The target is a bacterial 3-keto-disaccharide hydrolase domain-containing protein.

Target sequence: MSLFTRSAAVLMLATLAGCAGSGGGAPWTTLVDGNSGLDNFVRSGGEANWSSFDGALQANQGGKDPSYLVSKSSYKDFQMRVEFWSSDDANSGVFMRCQETARITDENCYEANIFDQRPDPTYATGAIVKVAAVAQPAPKAGGKWNTYEITAQGDRLVLVLNGQKTVDVRDSKLASGPFALQWGRGTIKFRKVQIRPL

Starting nanobody, numbered sequentially along the chain: DVQLVESGGGLVQPGGSLRLSCAASGFTISDYDMGWFRQAPGKEREFIGSIQGESGKIFYAVSEKGRFTISRDNSKNTLYLQMNSLRPEDTAVYYCAAWGHEPTQNDDPYWGQGTLVTVSS

Predicted complex (target, then binder):
Amino acid sequence: MSLFTRSAAVLMLATLAGCAGSGGGAPWTTLVDGNSGLDNFVRSGGEANWSSFDGALQANQGGKDPSYLVSKSSYKDFQMRVEFWSSDDANSGVFMRCQETARITDENCYEANIFDQRPDPTYATGAIVKVAAVAQPAPKAGGKWNTYEITAQGDRLVLVLNGQKTVDVRDSKLASGPFALQWGRGTIKFRKVQIRPL
Amino acid sequence: DVQLVESGGGLVQPGGSLRLSCAASGFTISDYDMGWFRQAPGKEREFIGSIQGESGKIFYAVSEKGRFTISRDNSKNTLYLQMNSLRPEDTAVYYCAAWGHEPTQNDDPYWGQGTLVTVSS
């Protein structure tokens, strides 16, 4: 009985829970999970009505200026997973490796775009604005839940939208910085935002 | 006040050429991304091409390869569209637009009034 309780069972599941560090870096950090996570960000830019309700961090009203939820940490090499819902007329995005927090732009960050109705569709949904075009016709995100999976490793930037790779480019302009979630127009909802350093 | 005024539209025979102008006032065109669009009767507005404000880099819709050329003259604050080898299906109202690269970039475009191009035999 007690001999049978031998430590052999020791080897059990602990090693499985030792997880996957080999699979792509450190464990995932969850910054948004349903109604939770607004406090993990600092607001910047315009005055959108960011709030937590109905299973997401969301905004659907604001002023003329875009509004951002900026991460408190900076990231250099990382994988990121973002689950979002957007209205057809939304202008939103995931801004990465931002060089400033008080002034967020598509030039001082890499912007993974959420903008189905962008006037120039070259950098619409699925693109990195001004860095990597999306194949035309660009995918549409509006009216449904979507998942971005983002990899930034050294100068390599990869976007996967809903399982389809939309960007795989090299650009060395920006090396590190916080990320930001944008409201620019319409309705945007984020229900899961996860990141891990590589 | 921001204003965009297109001109140069008119009636042209198939195979002909036309040059459209978009005169801007109230802002410096090299500070903004700008582009040309068209809307045929009963259709949605269609992207033709754009020019980035800072870099001057030009992008064209795939469907417009080789026939249309975008340029600008910053000293006249004017954007141009040169259209060659025109076809009846190019009949549309042509618009220019400007949208921001400014720190306050909500990307809502300012639109011109449009200029009609009719390509007809």

All structures and binding outcomes described here are computed predictions, and none has been measured.

The first design makes D33→L, E54→R and D108→S in the starting nanobody, which is the initial baseline. D33 and D108 form salt bridges with target K130 and R185, respectively, while E54 lies near the like-charged target E107. Together the substitutions are expected to hurt greatly. The binder has no reliable placement, perhaps because losing two salt bridges outweighs any relief of repulsion.

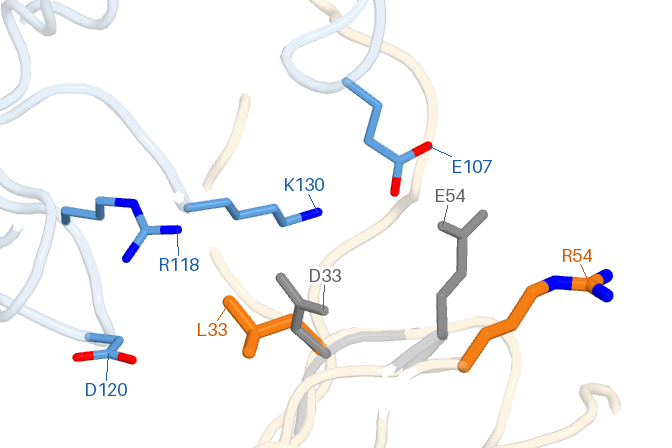
D33→L and E54→R on the baseline pose near target E107, R118, D120 and K130, with old side chains gray, new ones orange and target residues blue. Only one of the repeated predictions is pictured each time, with dashes for its possible hydrogen bonds; the text counts only contacts that most of the models share.

Design 2 alters CDR3 with N106→V, D108→L and P109→S. N106 hydrogen-bonds with target K64 and N91, D108 pairs with target R185, and P109 rests on target P119. This is expected to hurt severely, and no convincing complex emerges. Valine and leucine cannot replace polar side-chain bonds, which may leave the loop unanchored.

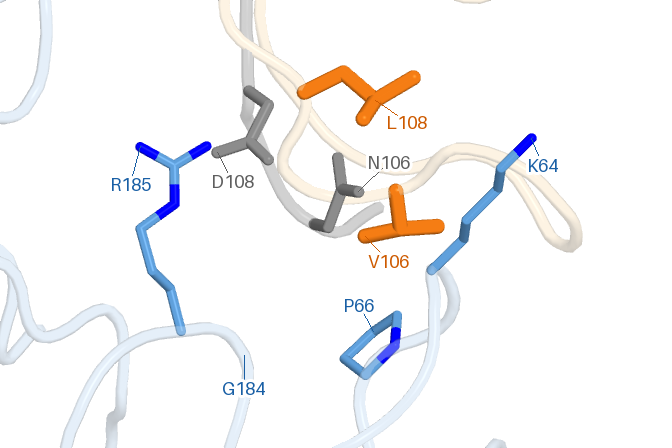
N106→V and D108→L beside target K64, P66, G184 and R185.

Design 3 combines E54→K and F59→W in CDR2 with H101→E in CDR3. E54 neighbors target E107, F59 lies against target T122 and Y123, and H101 grazes target E107 and K130. The combination is expected to hurt, and the pose becomes uncertain. Tryptophan may fit poorly, and E101 may renew the repulsion removed at position 54.

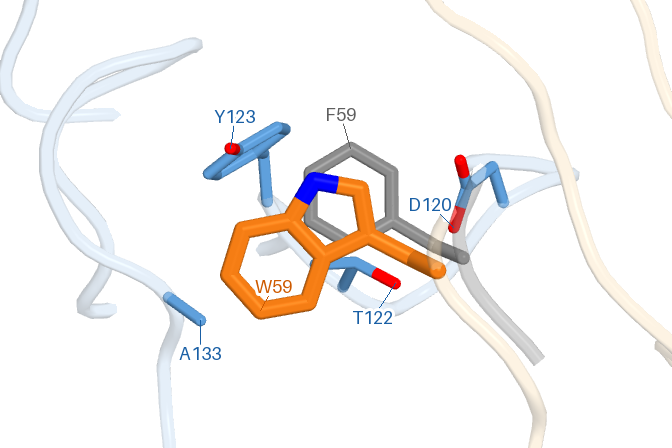
F59→W with target D120, T122, Y123 and A133.

Design 4 carries S50→Y, E54→N and N106→L. In the baseline, S50 of CDR2 hydrogen-bonds to target D120, E54 is near target E107, and N106 contacts target K64, P66 and N91. These changes are expected to hurt greatly. No dependable pose results, possibly because tyrosine crowds the space serine occupied while leucine gives up a hydrogen bond.

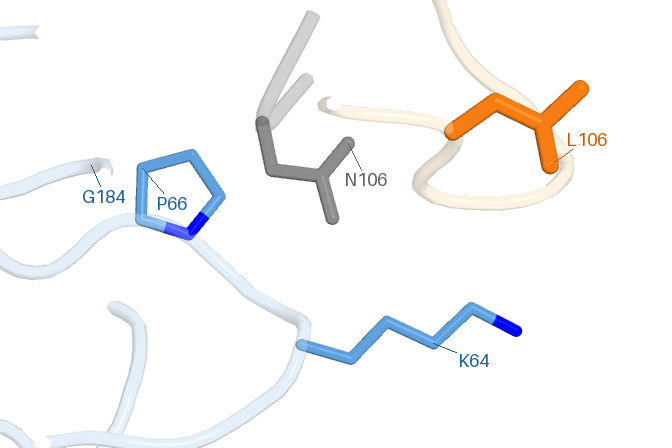
N106→L on the baseline pose, near target K64, P66 and G184.

Design 5 introduces Q52→T in CDR2 and W99→D and P103→Q in CDR3. Q52 brushes target Y123 and K130, W99 covers target P119 and D120, and P103 meets target R103. The set is expected to hurt badly, leaving the binding mode unresolved. A plausible cause is the exchange of a broad aromatic surface for a negative charge beside target D120.

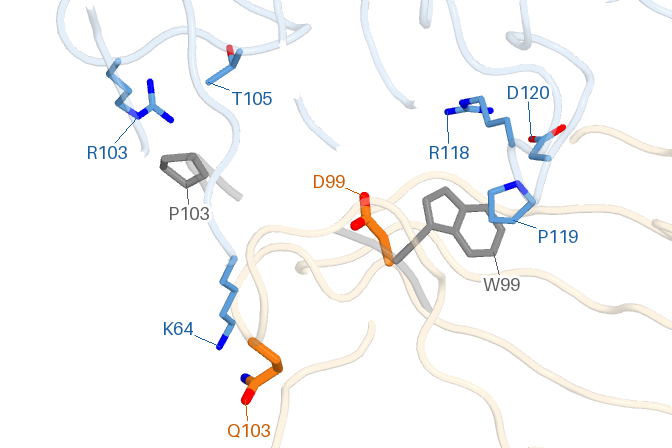
W99→D and P103→Q on the baseline pose, with target K64, R103, P119 and D120.

Design 6 tries Q52→W, E54→Y and N106→Q. Q52 has only marginal contacts, E54 faces target E107, and N106 bonds with target K64 and N91. This is expected to make little difference, so the baseline stays. In a shifted pose, W52 lies against target Y123 and K130, and Y54 against target R103 and E107. However, Q106 only grazes target K64, and binder S50 loses its bond to target D120, so gains and losses may cancel.

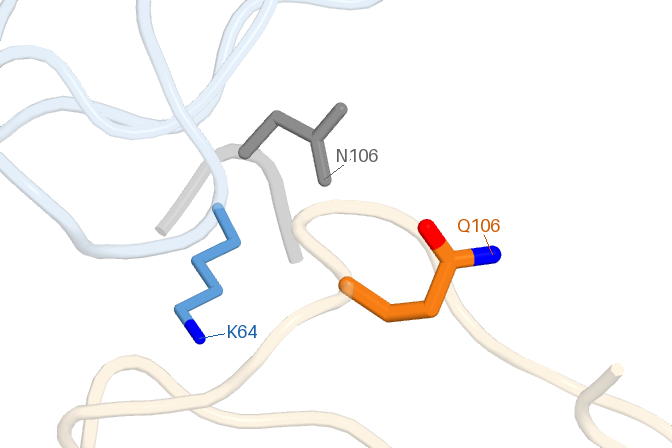
N106→Q near target K64, with the old binder overlaid on the new pose.

Design 7 changes CDR3 through W99→Y, H101→P and Q105→P. W99 sits on target P119 and D120, whereas H101 only skims target E107 and K130, and Q105 target P66. The substitutions are expected to help, and all three enter the baseline. As the binder shifts, Y99 contacts target R118 and hydrogen-bonds to the backbone of target D120, P105 meets target K64, and P101 has no stable partner. Binder S50 and Q52 gain hydrogen bonds to target T122 and Y123, while binder D33 loses its salt bridge and E54 leaves target E107. The new bonds and a proline-stiffened loop may both contribute, but no single substitution can be credited.

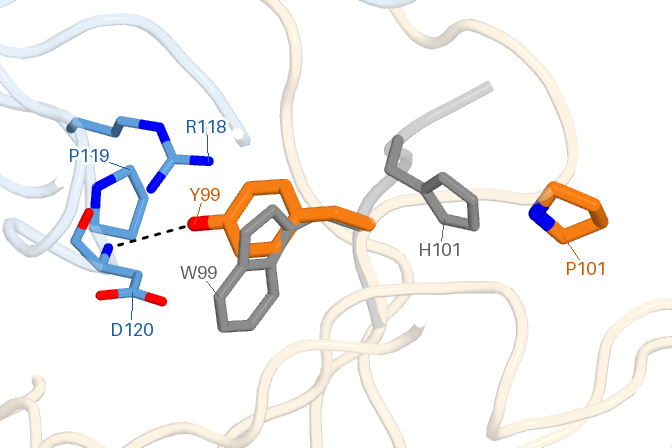
W99→Y and H101→P with target R118, P119 and D120, the old binder overlaid on the new pose.

Design 8 applies S50→Y, F59→L and Y99→R to this new baseline. S50 bonds to target D120 and T122, F59 rests on target T122 and A133, and Y99 engages target R118 and D120. The changes are expected to hurt greatly, and the binder cannot be placed with confidence. All three residues hold the same target loop, so that grip is probably lost.

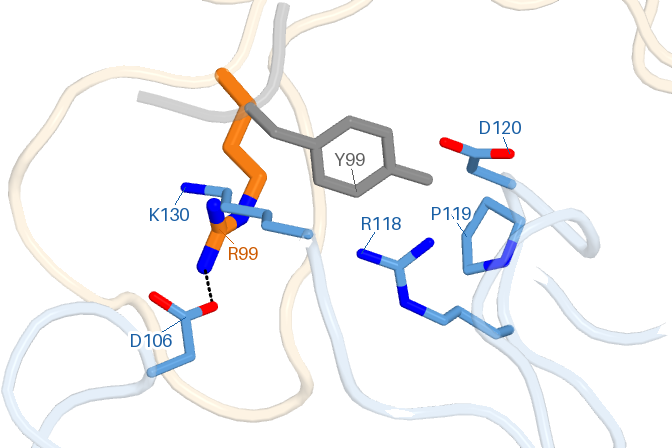
Y99→R among target D106, R118, P119, D120 and K130.

Design 9 makes D33→Y in CDR1 and N106→Q and D107→N in CDR3. D33 now only brushes target Y123 and K130, while N106 and D107 both hydrogen-bond to target N91. The trio is expected to hurt. Y33 gains a bond to target D120 in an altered pose, but Q106 has no lasting contact and N107 only faint ones. Binder S50 and Y99 also lose bonds, so the new contact seems insufficient compensation.

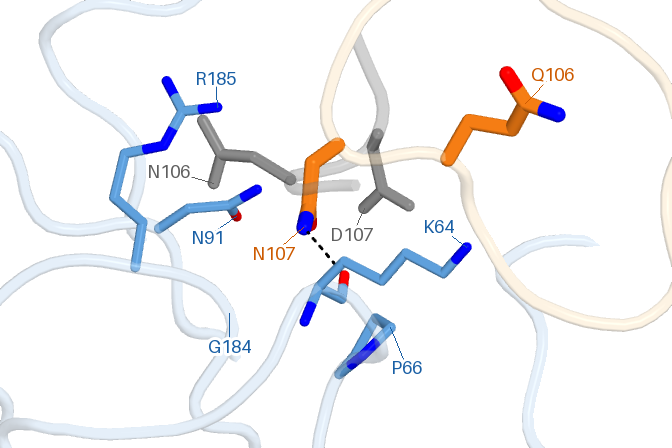
N106→Q and D107→N with target K64, P66, N91, G184 and R185, the old binder overlaid on the new pose.

In design 10, D33→I, F59→Y and Y99→K replace residues that respectively graze target Y123 and K130, rest on target T122 and A133, and hold target R118 and D120. They are expected to hurt severely, and no credible pose remains. Losing the ring at position 99 is a likely factor, although the other changes may also matter.

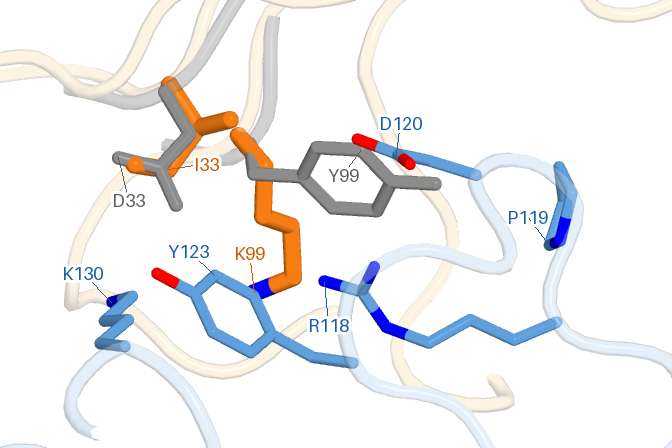
Y99→K and D33→I on the baseline pose, with target R118, P119, D120, Y123 and K130.

Design 11 brings together D33→M, Q52→M and N106→T. D33 is peripheral, Q52 hydrogen-bonds to target Y123, and N106 bonds to target N91 and lies against target R185. This is expected to hurt greatly. The complex is poorly defined, perhaps because methionine cannot reproduce the amide's hydrogen bond and threonine lacks asparagine's reach.

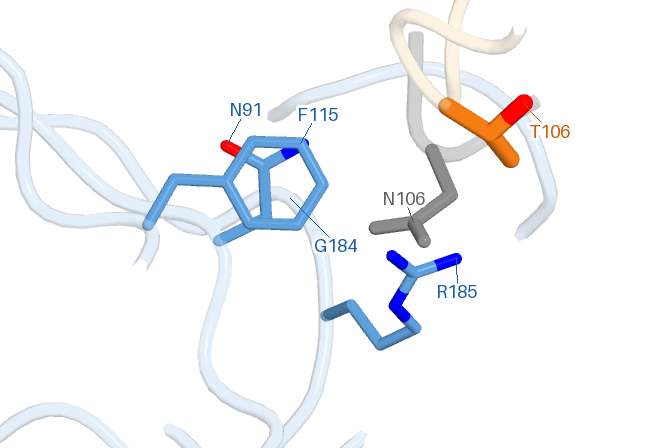
N106→T beside target N91, F115, G184 and R185.

Design 12 contains Y99→N, N106→R and D107→N. Y99 engages target R118 and D120, and the other two residues bond to target N91. The substitutions are expected to hurt badly, with no trustworthy placement. Disturbing both of these CDR3 attachment points at once may be the cause.

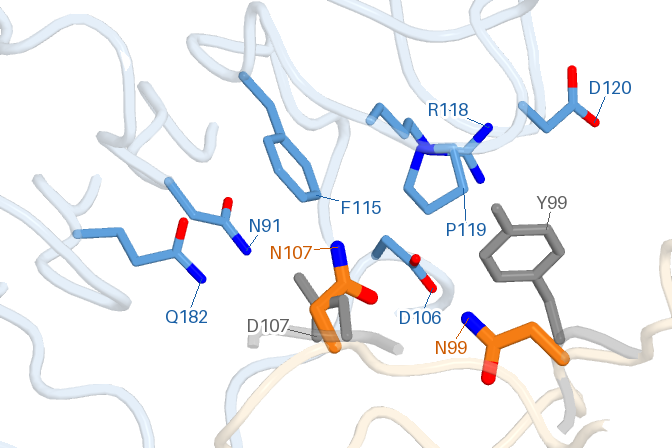
Y99→N and D107→N on the baseline pose, with target N91, F115, R118, P119 and D120.

Design 13 restores two starting residues, Y99→W and P101→H, and adds E102→D. Y99 bonds to the backbone of target D120, while neither P101 nor E102 has a steady partner. The changes are expected to hurt. After a shift, W99 touches target D120 without that bond, and H101 and D102 make only glancing contacts. Binder S50 and N106 lose bonds to target T122 and N91, and binder D107 approaches the like-charged target D106, which together may explain the decline.

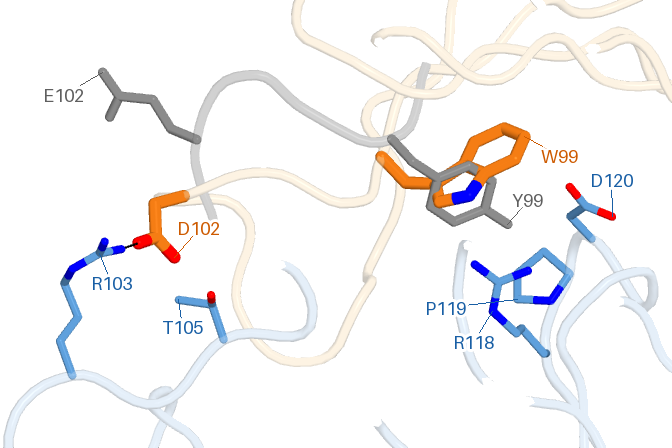
Y99→W and E102→D with target R103, T105, R118, P119 and D120.

Design 14 uses S50→G, Y99→R and N106→H. S50 bonds to target D120 and T122, Y99 contacts target R118 and D120, and N106 holds target N91 and R185. These are expected to hurt greatly, and the pose is indeterminate. Glycine lacks serine's hydroxyl, and arginine may sit uneasily beside target R118.

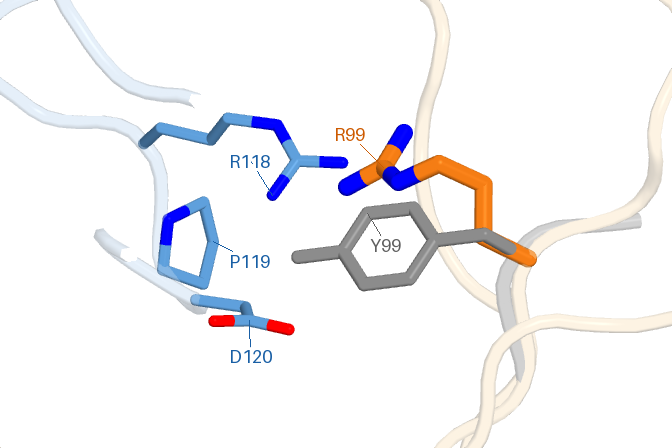
Y99→R on the baseline pose, next to target R118, P119 and D120.

Design 15 alters CDR2 with S50→D, E54→M and F59→R. S50 bonds to target D120 and T122, E54 now forms a salt bridge with target K173, and F59 covers target T122 and A133. The set is expected to hurt severely. No reliable complex appears, plausibly because D50 repels target D120 while the salt bridge and aromatic packing are both removed.

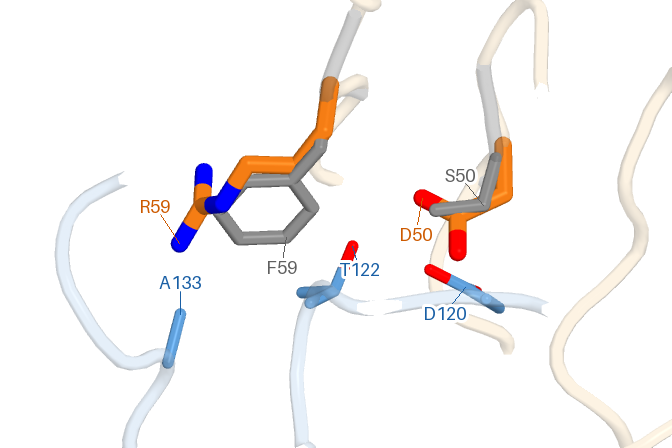
F59→R and S50→D on the baseline pose, with target D120, T122 and A133.

Design 16 combines D33→G, Y99→W and P105→H. D33 skims target Y123 and K130, Y99 engages target R118 and D120, and P105 rests on target K64. The substitutions are expected to help greatly, and all are kept. In the resulting pose, W99 lies on target P119 and D120 and hydrogen-bonds to the backbone of P119, H105 meets target R118, and G33 has no stable contact. Binder Q52 gains a bond to target D120, while framework F37 and F47 leave that residue and gain target P121 and Q136, respectively. Since W99 also occurs in design 13, its value probably depends on its neighbors. Glycine may make room or remove an unhelpful charge, but its effect is not isolated.

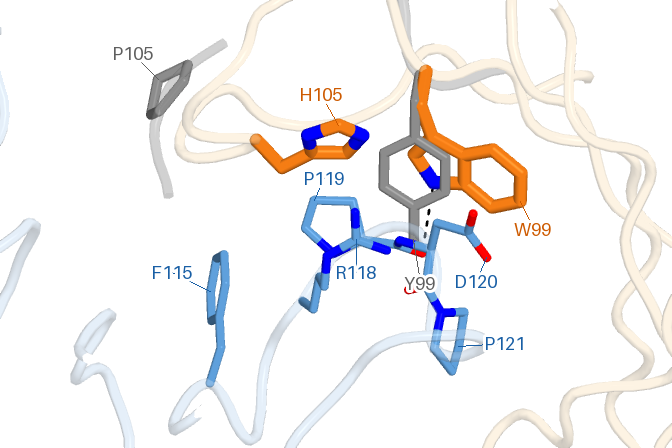
Y99→W and P105→H with target F115, R118, P119, D120 and P121, the old binder overlaid on the new pose.

Design 16 is the best overall and is predicted to bind far better than the start. Its net substitutions are D33→G, H101→P and Q105→H, with position 99 back at tryptophan.

Final sequence: DVQLVESGGGLVQPGGSLRLSCAASGFTISDYGMGWFRQAPGKEREFIGSIQGESGKIFYAVSEKGRFTISRDNSKNTLYLQMNSLRPEDTAVYYCAAWGPEPTHNDDPYWGQGTLVTVSS

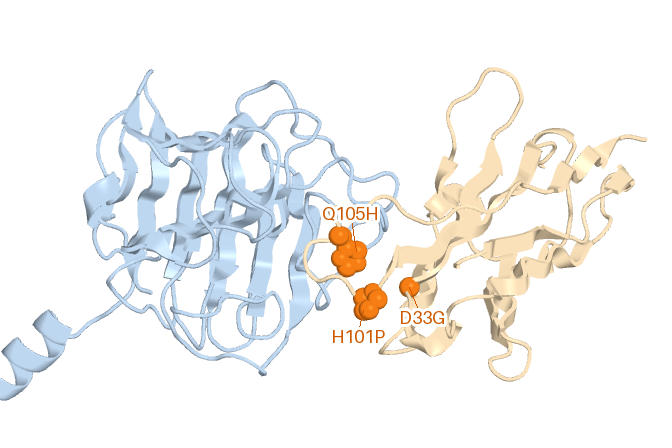
The whole final complex, with the target pale blue, the binder pale orange and side chains that differ from the start as orange spheres.

The predictions favor a binder that surrounds the target loop from R118 to T122 with rings and neutral hydrogen-bonding groups. Binder position 99 should be aromatic, either tryptophan or tyrosine. Binder P109 covers target P119, F37 and F47 cover target P121, F59 lies on target T122 and A133, and H105 meets target R118. The small S50 and the amide of Q52 supply hydrogen bonds to target T122 and D120. At a second anchor, asparagine is favored at binder position 106, where it bonds with target N91, G184 and R185. Glycine at 33 and proline at 101 accompany the best result and may act through shape rather than contact.

The predictions disfavor nonaromatic residues at binder position 99, bulky residues at 33, and replacement of S50, F59, D108 or N106, although glutamine at 106 is tolerated in one combination. Removing the like charge at binder E54 brings no expected gain in any design tried, and E54 remains near target E107 in the best one. Because every design changes several residues, these preferences are inferences from combinations.